Editing a minibinder against a Mycobacteroides DesT-like protein

The target was a DesT tetracyclin repressor-like C-terminal domain-containing protein from Mycobacteroides, possibly just one domain of it: MTRGLASTDPAVREILDSNRAVVTEHTLKRIVSGTPTPAQRMIARAWVVYIVDMCMAWLTDSIVDRAELRDLLIRSYDALSGVITDIGSA

The starting design was a 66-residue minibinder: SDRERVRFILQLAKAYAIFYDIFSDPPDNGPFGFFDSPDDREFLRYLKKNQRRLLVFARRLRRRAQ

Modelled complex:
């Protein structure tokens, strides 16, 4: 779905790849001191997919209001931060 | 199809706009958004710029599909 459409126009694909990479890198920079491990990168990248899908689902069917969406996304980010930190100390 | 591509691009641009708003908006009890450092703000500006680029592409693709 996202991958299939991302391959249809090089300029659009560049923007989408850049967005995913930049959000992943920013997330790792906020959470990880030093060099992220491959596992930390995997989880941060998966979170980017999750957050974008949540926003797209909300635009399609807004079963929660915007304040509730904000709370859900920030809580998920905080939980993610804990997981990324925990696996880095192992 | 071009129509499906336009729909997807517009939805993705809107999704990043929602992401931008949610993480930049201050909470009720404070003056600062969740992403409020100088690095956070530069990151958010970059995403906003890319959202605008997606909208330009979607408009061009929509004209071609007509």
């Amino acid at each position: 779905m996202t991958r299939g459409l991302a391959s249809t126009d090089p300029a659009v694909r560049e923007i989408l790849d850049s967005n995913r990479a930049v959000v992943t890198e920013h997330t790792l920079k906020r959470i990880v001191s030093g060099t992220p491990t491959p596992a930390q990168r995997m989880i941060a990248r998966a979170w980017v997919v999750y957050i974008v899908d949540m926003c797209m689902a909300w635009l399609t069917d807004s079963i929660v209001d915007r304040a509730e969406l904000r709370d859900l996304l920030i809580r998920s980010y905080d939980a993610l931060s804990g997981v990324i930190t925990d696996i880095g100390s192992a | 199809s071009d129509r499906e591509r336009v729909r997807f691009i517009l939805q993705l641009a809107k999704a990043y706009a929602i992401f931008y708003d949610i993480f930049s908006d201050p909470p009720d009890n404070g003056p600062f958004g969740f992403f409020d450092s100088p690095d956070d703000r530069e990151f958010l500006r970059y995403l906003k710029k890319n959202q605008r680029r997606l909208l330009v592409f979607a408009r061009r693709l929509r004209r071609r599909a007509q």

The site lay across the target's helices. The binder's first helix ran from target Thr2 and Leu5 along a hydrophobic surface formed by target Ile51, Val52, Cys55, Met56 and Leu59. A loop crossed target Arg70, Ile74 and Tyr77, and the second helix returned past target His26, Val22, Asn19 and Ile15. All structures and binding outcomes here were computed, and none was measured.

With p.Phe8Leu, the binder's predicted affinity for the target stayed about where it was. In the first helix, binder Phe8 had touched target Thr2, Leu5 and Met56, whereas leucine reached only Leu5. The ring's extra reach apparently counted for little, and the starting design was retained.

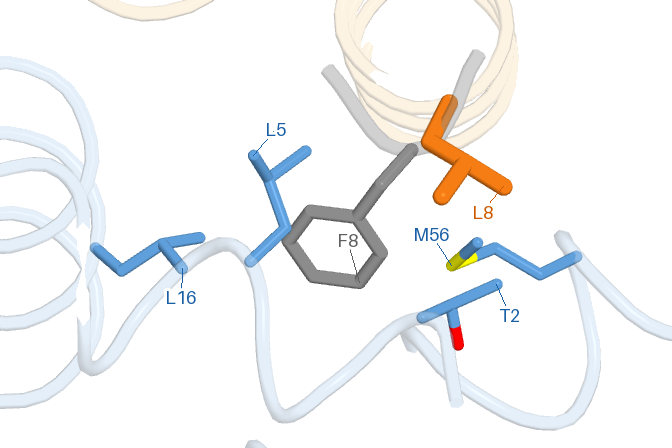
The p.Phe8Leu edit, with the old side chain in gray, the new one in orange and target Thr2, Leu5, Leu16 and Met56 in blue. Here and below, any dashes link polar atoms that lie close in one sampled model; the discussion ignores those that don't recur across predictions.

After p.Phe8Ala, predicted affinity improved. Alanine kept target Thr2 and Leu5 and exchanged Met56 for Ala6, while binder Arg5, Ile9 and Leu12 picked up target Leu5, Ala6 and Thr2, respectively. This end of the helix may have settled more snugly against the target's N-terminal segment. The variant became the best design so far.

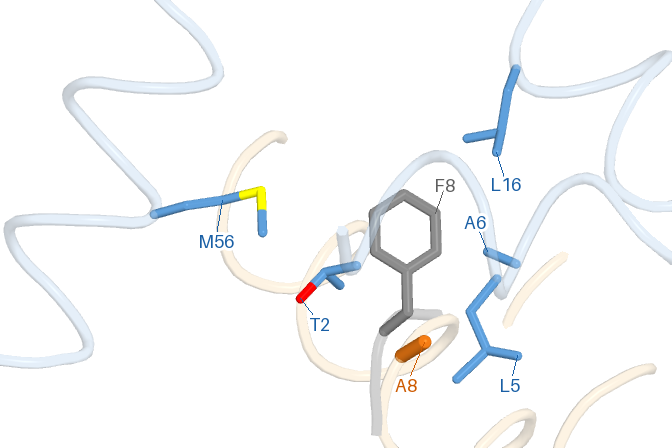
The p.Phe8Ala edit among target Thr2, Leu5, Ala6, Leu16 and Met56.

Together, p.Lys14Tyr and p.Phe34Val were predicted to leave the binder holding on far less tightly. In the first helix, tyrosine met target Leu59 just as lysine had. In the loop, binder Phe34 had rested on target Ile74 and Tyr77 and made a backbone hydrogen bond to target Arg30, but valine only grazed that arginine. Binder Phe35 also lost target Tyr77. I suspect the lost loop packing, though neither edit was tested alone. Both were dropped.

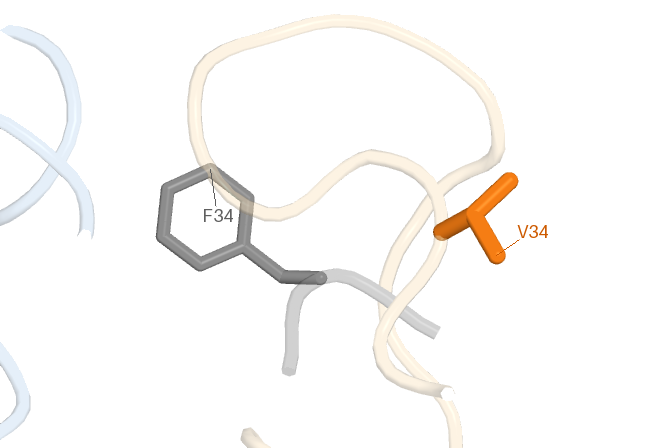
The p.Phe34Val edit, with the old binder superimposed on the new pose.

The modelled grip of the variant carrying p.Ala15Phe and p.Phe43Asp loosened. In the first helix, the new ring added target Val52 to alanine's contacts with Cys55 and Met56, but binder Tyr16 lost target Val52 and binder Ile18 lost target Cys55, suggesting crowding. In the second helix, aspartate gave up target Val23 while forming a hydrogen bond to target His26 and a salt bridge to target Lys29. Either the bulk or the cost of partly burying a charge could have been responsible, and neither edit was kept.

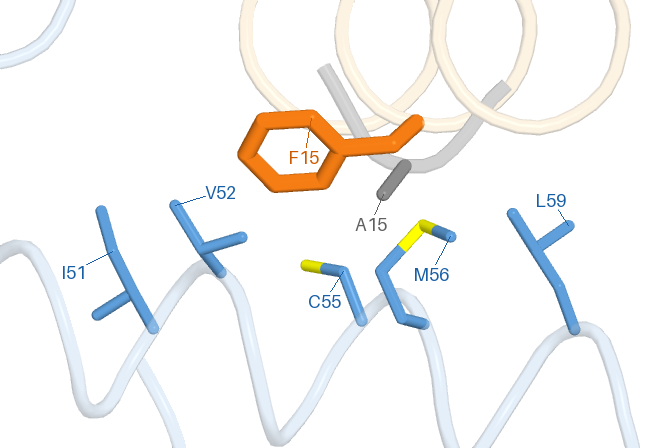
The p.Ala15Phe edit beside target Ile51, Val52, Cys55, Met56 and Leu59.

Against the best design so far, p.Phe43Leu raised predicted affinity. Leucine kept a hydrophobic side chain against target Val22 and His26 but let go of target Val23, which binder Phe19 now touched. Binder Asp21 gained a salt bridge to target Arg66, while other contacts, including that of binder Leu12 with target Leu16, disappeared. These mixed changes offered no clear explanation for the gain. The edit was carried forward alongside p.Phe8Ala.

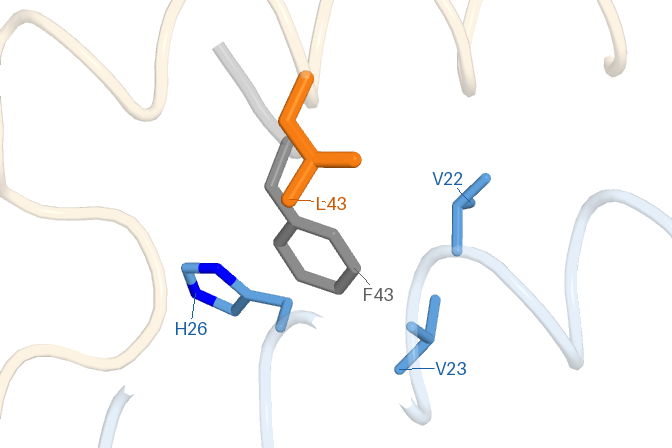
The p.Phe43Leu edit facing target Val22, Val23 and His26.

With p.Phe57Val, computed affinity held about level. Late in the second helix, binder Phe57 had lain against target Asp9 and Val12. Valine kept only Val12, which binder Leu54 now reached as well, perhaps making up for the missing ring. The edit was not adopted.

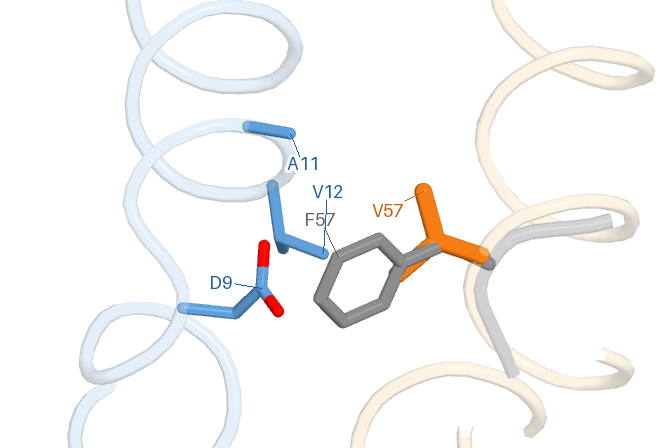
The p.Phe57Val edit near target Asp9, Ala11 and Val12.

Predicted affinity after p.Ala8Ile was essentially unchanged, so alanine stayed. Isoleucine touched the same target residues, Thr2, Leu5 and Ala6, although binder Ile9 lost target Ala6. Small size alone therefore seemed a poor explanation for alanine's earlier gain. Contact across this short target segment, which alanine and isoleucine shared, may have mattered more.

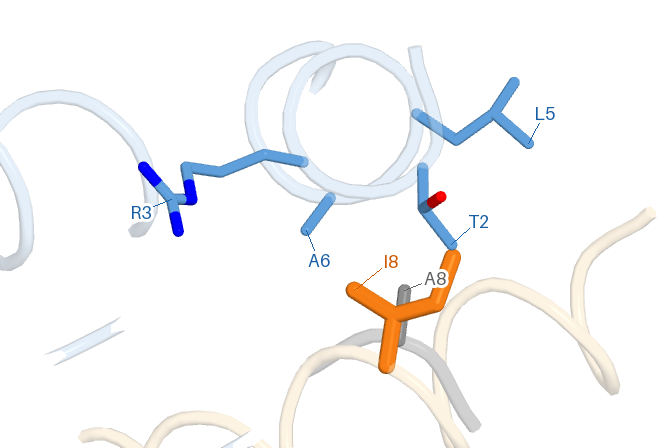
The p.Ala8Ile edit against target Thr2, Arg3, Leu5 and Ala6.

The pair p.Glu4Met and p.Tyr46Phe was expected to leave binding about as tight as before. Binder residue 4, early in the first helix, only brushed target Leu5 in either form. In the second helix, removing the tyrosine hydroxyl cost the hydrogen bond to target Ser18, but the ring stayed on target Val22. Binder Asn50 took up hydrogen bonding to that serine and binder Arg53 paired with target Glu14, possibly compensating. Neither edit was retained.

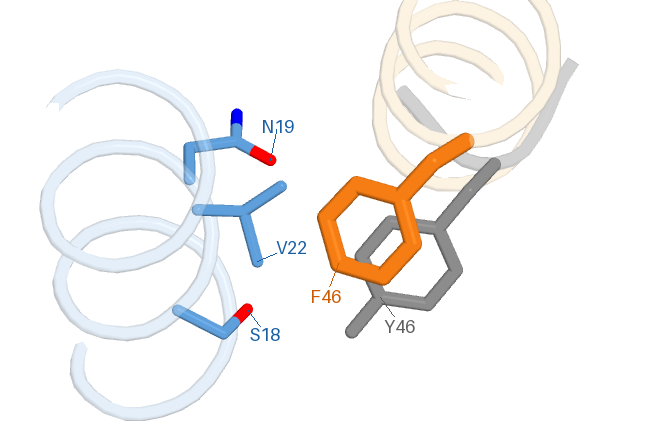
The p.Tyr46Phe edit beside target Ser18, Asn19 and Val22.

Relative to the best design so far, p.Glu4Asp kept predicted affinity near baseline. The shorter side chain preserved the charge and, like glutamate, scarcely met target Leu5. No other contacts changed, as one might expect at the edge of an interface, and glutamate remained.

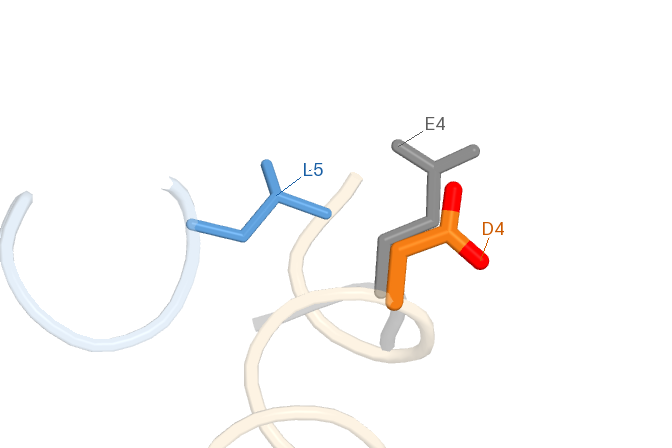
The p.Glu4Asp edit near target Leu5.

With p.Phe32Trp, modelled affinity stayed much the same. Binder Phe32, in the loop, had been leaning on target Ile74 and Tyr77, while the larger tryptophan found no lasting contact. That the loss went unpenalized suggested this loop position carried little of the load. The edit was set aside.

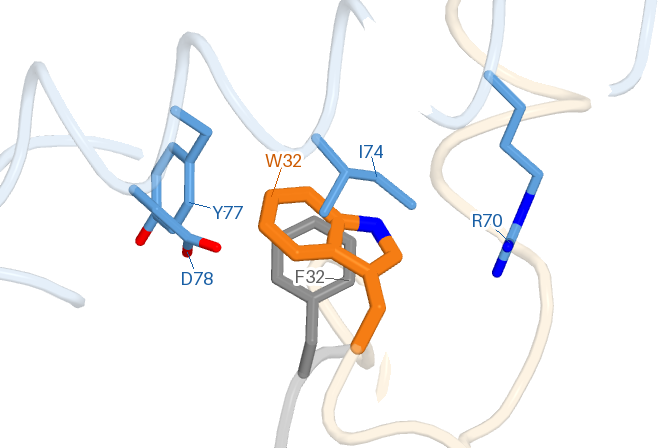
The p.Phe32Trp edit with target Arg70, Ile74, Tyr77 and Asp78.

After p.Phe57Ile, computed affinity showed no real change. Isoleucine kept target Val12 and traded target Asp9 for Ala11, and binder Leu54 again picked up target Val12. As with valine, a branched aliphatic group seemed sufficient for this small nonpolar patch without offering any advantage, so phenylalanine stayed.

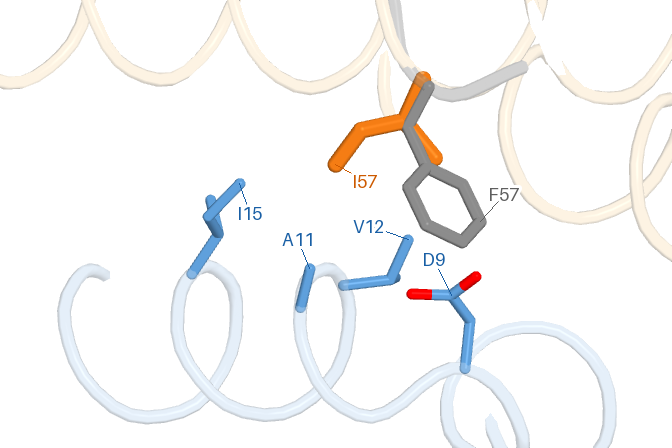
The p.Phe57Ile edit near target Asp9, Ala11, Val12 and Ile15.

Combining p.Tyr16Ile and p.Asp36Gln was predicted to leave the binder less tightly bound. In the first helix, binder Tyr16 had spanned target Asn19 and Val52, whereas isoleucine hardly reached the asparagine. In the loop, neutral glutamine lost the salt bridge that binder Asp36 had made to target Arg30. Lost reach and lost charge were both plausible causes, and this round could not separate them. Both edits were discarded.

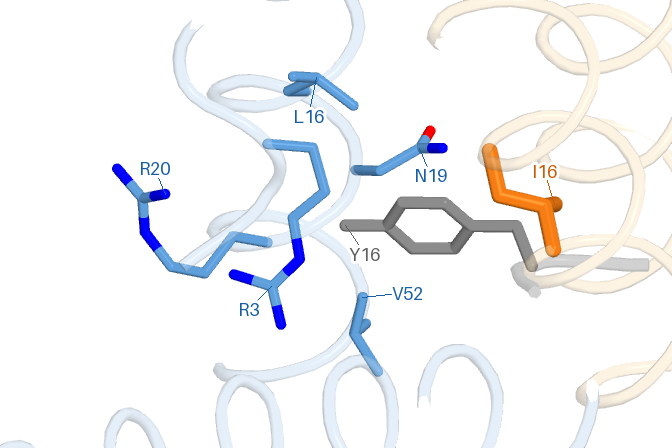
The p.Tyr16Ile edit among target Arg3, Leu16, Asn19, Arg20 and Val52.

The predicted grip of the p.Asn50Tyr variant loosened greatly. From the second helix, binder Asn50 had touched target Ile15 and hydrogen-bonded to target Asn19. Tyrosine touched both but lost the bond, and over on the first helix binder Ala8 came away from target Thr2, Leu5 and Ala6. My reading is that a bulky ring in place of a compact amide disturbed how the binder sat. Asparagine was kept.

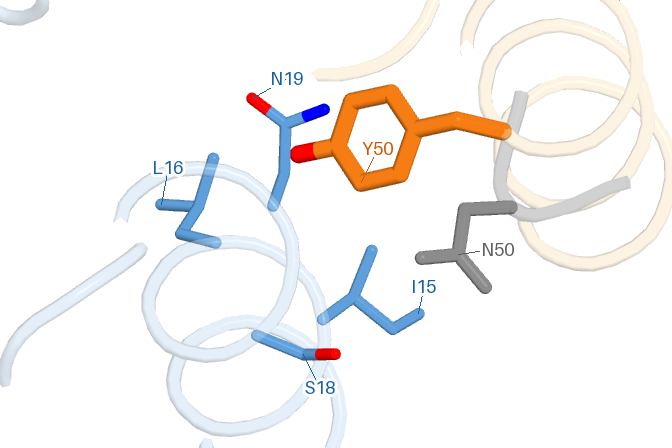
The p.Asn50Tyr edit beside target Ile15, Leu16, Ser18 and Asn19.

Compared with the best design so far, p.Pro26Glu left predicted affinity about level. The binder's loop proline had only skimmed target Arg70, and glutamate made no stable contact with the target. Simply placing an acid in the neighborhood of an arginine did not produce a salt bridge, and the edit was not taken up.

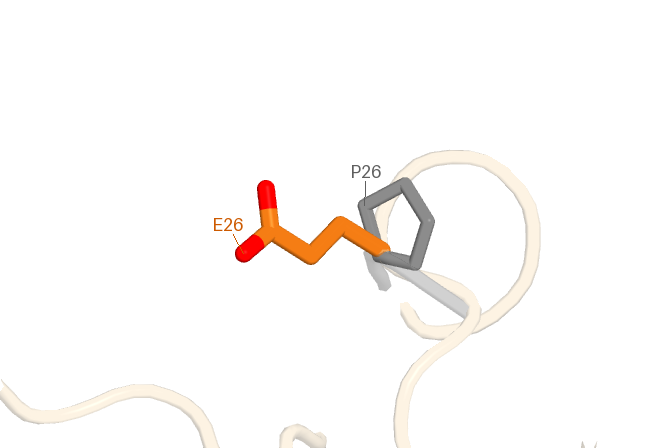
The p.Pro26Glu edit in close-up.

With p.Phe19Tyr and p.Ala65Leu, predicted affinity fell. Binder Phe19, in the first helix, had contacted target Val23 and Ile51, but tyrosine kept only Ile51, and binder Phe34 lost target Val23 and Thr27. Binder residue 65, at the end of the second helix, had no persistent target contact in either form. A hydroxyl in nonpolar surroundings seemed the likelier cause, though the pairing left that unproven. Neither edit went forward.

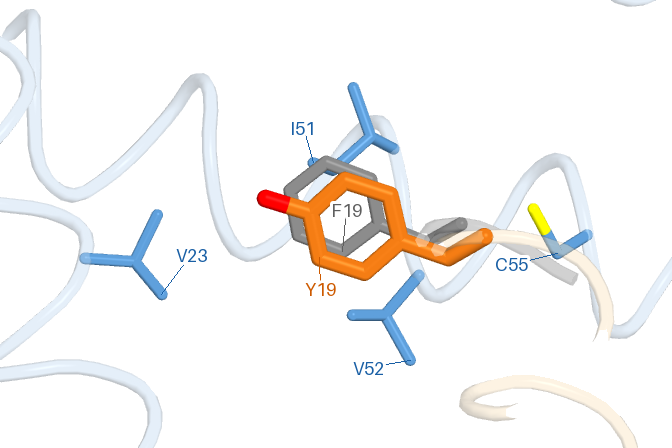
The p.Phe19Tyr edit among target Val23, Ile51, Val52 and Cys55.

After p.Phe19Leu and p.Asp25Glu, computed affinity improved. Leucine gave up target Val23 and nestled against target Ile51, Val52 and Cys55, perhaps fitting that hydrophobic patch better than a flat ring. In the loop, glutamate kept the salt bridge to target Arg66 and replaced the one to target Arg70 with a backbone hydrogen bond. Binder Gln11 gained target Met56 and Leu59, although binder Asp21 lost its bridge to target Arg66. Neither edit could be credited alone, and both entered the best design so far.

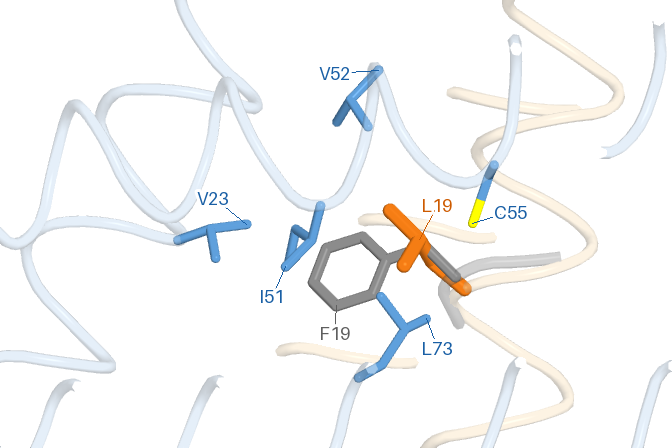
The p.Phe19Leu edit among target Val23, Ile51, Val52, Cys55 and Leu73.

The edits p.Glu4Ala and p.Ile18Leu were expected to leave the binder holding about as tightly. Binder residue 4 still made only glancing contact with target Leu5. Further along the first helix, leucine kept isoleucine's contacts with target Cys55, Trp58 and Leu59 and added Leu69, but binder Gln11 and Lys14 both lost target Leu59. The gain and losses may have cancelled, and neither edit was kept.

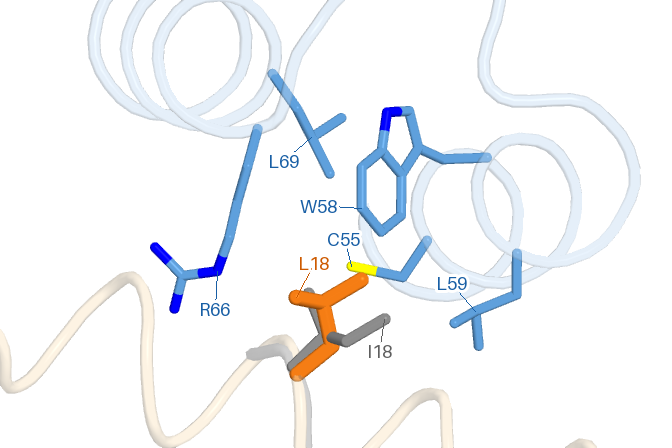
The p.Ile18Leu edit against target Cys55, Trp58, Leu59, Arg66 and Leu69.

The modelled grip of the variant with p.Gln11Asn and p.Leu12Pro weakened. Binder Gln11 had touched target Thr2, Met56 and Leu59 and hydrogen-bonded to target Thr60, but the shorter asparagine retained only Met56. Proline kept target Leu16 and Met56 but lost Arg3, and binder Arg5 parted from target Leu5 and Thr8. Lacking a backbone amide hydrogen, proline may have distorted the first helix, though asparagine's shorter reach could also have contributed. Both edits were rejected.

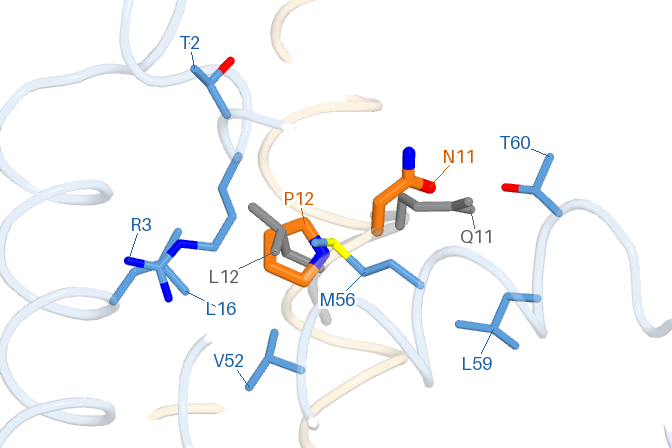
The p.Gln11Asn and p.Leu12Pro edits with target Thr2, Arg3, Leu16, Val52, Met56, Leu59 and Thr60.

The best design overall carried p.Phe8Ala, p.Phe19Leu, p.Asp25Glu and p.Phe43Leu. It was predicted to bind far better than the starting design, with a confidently modelled interface, and had this sequence: SDRERVRAILQLAKAYAILYDIFSEPPDNGPFGFFDSPDDRELLRYLKKNQRRLLVFARRLRRRAQ

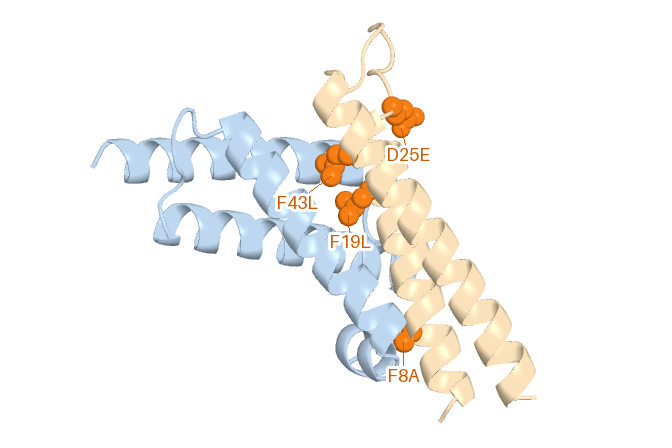
The whole final complex, with the target in pale blue, the binder in pale orange and the side chains that differ from the start as orange spheres.

Taken together, the predictions favored a binder that covered the target's hydrophobic patches with well-fitting side chains, often smaller than the original rings. On the first helix, that meant binder Ala8 against the target's N-terminal segment, with isoleucine tolerated, and binder Ala15, Ile18 and Leu19 over the surface from target Ile51 to Leu59. On the second helix, it meant binder Leu43 against target Val22 and His26. Aromatic rings still appeared worth keeping at binder Tyr16 and especially Phe34, although that evidence, like that for binder positions 15, 18 and 19, came from paired edits.

Among polar contacts, the predictions most clearly favored binder Asn50 opposite target Asn19. The best design also had binder Gln11 reaching target Thr60, and the acids at binder positions 25, 39 and 40 facing target Arg66, Lys29 and Arg30. Binder positions 4, 26, 32, 46 and 57 accepted the substitutions tried, without predicted benefit. The predictions argued against tyrosine at binder position 50 and, less certainly because each came with another edit, against shortening binder residues 11, 16 or 34, placing proline at 12, adding bulk at 15 or a hydroxyl at 19, removing the charge at 36, or introducing an acid at 43.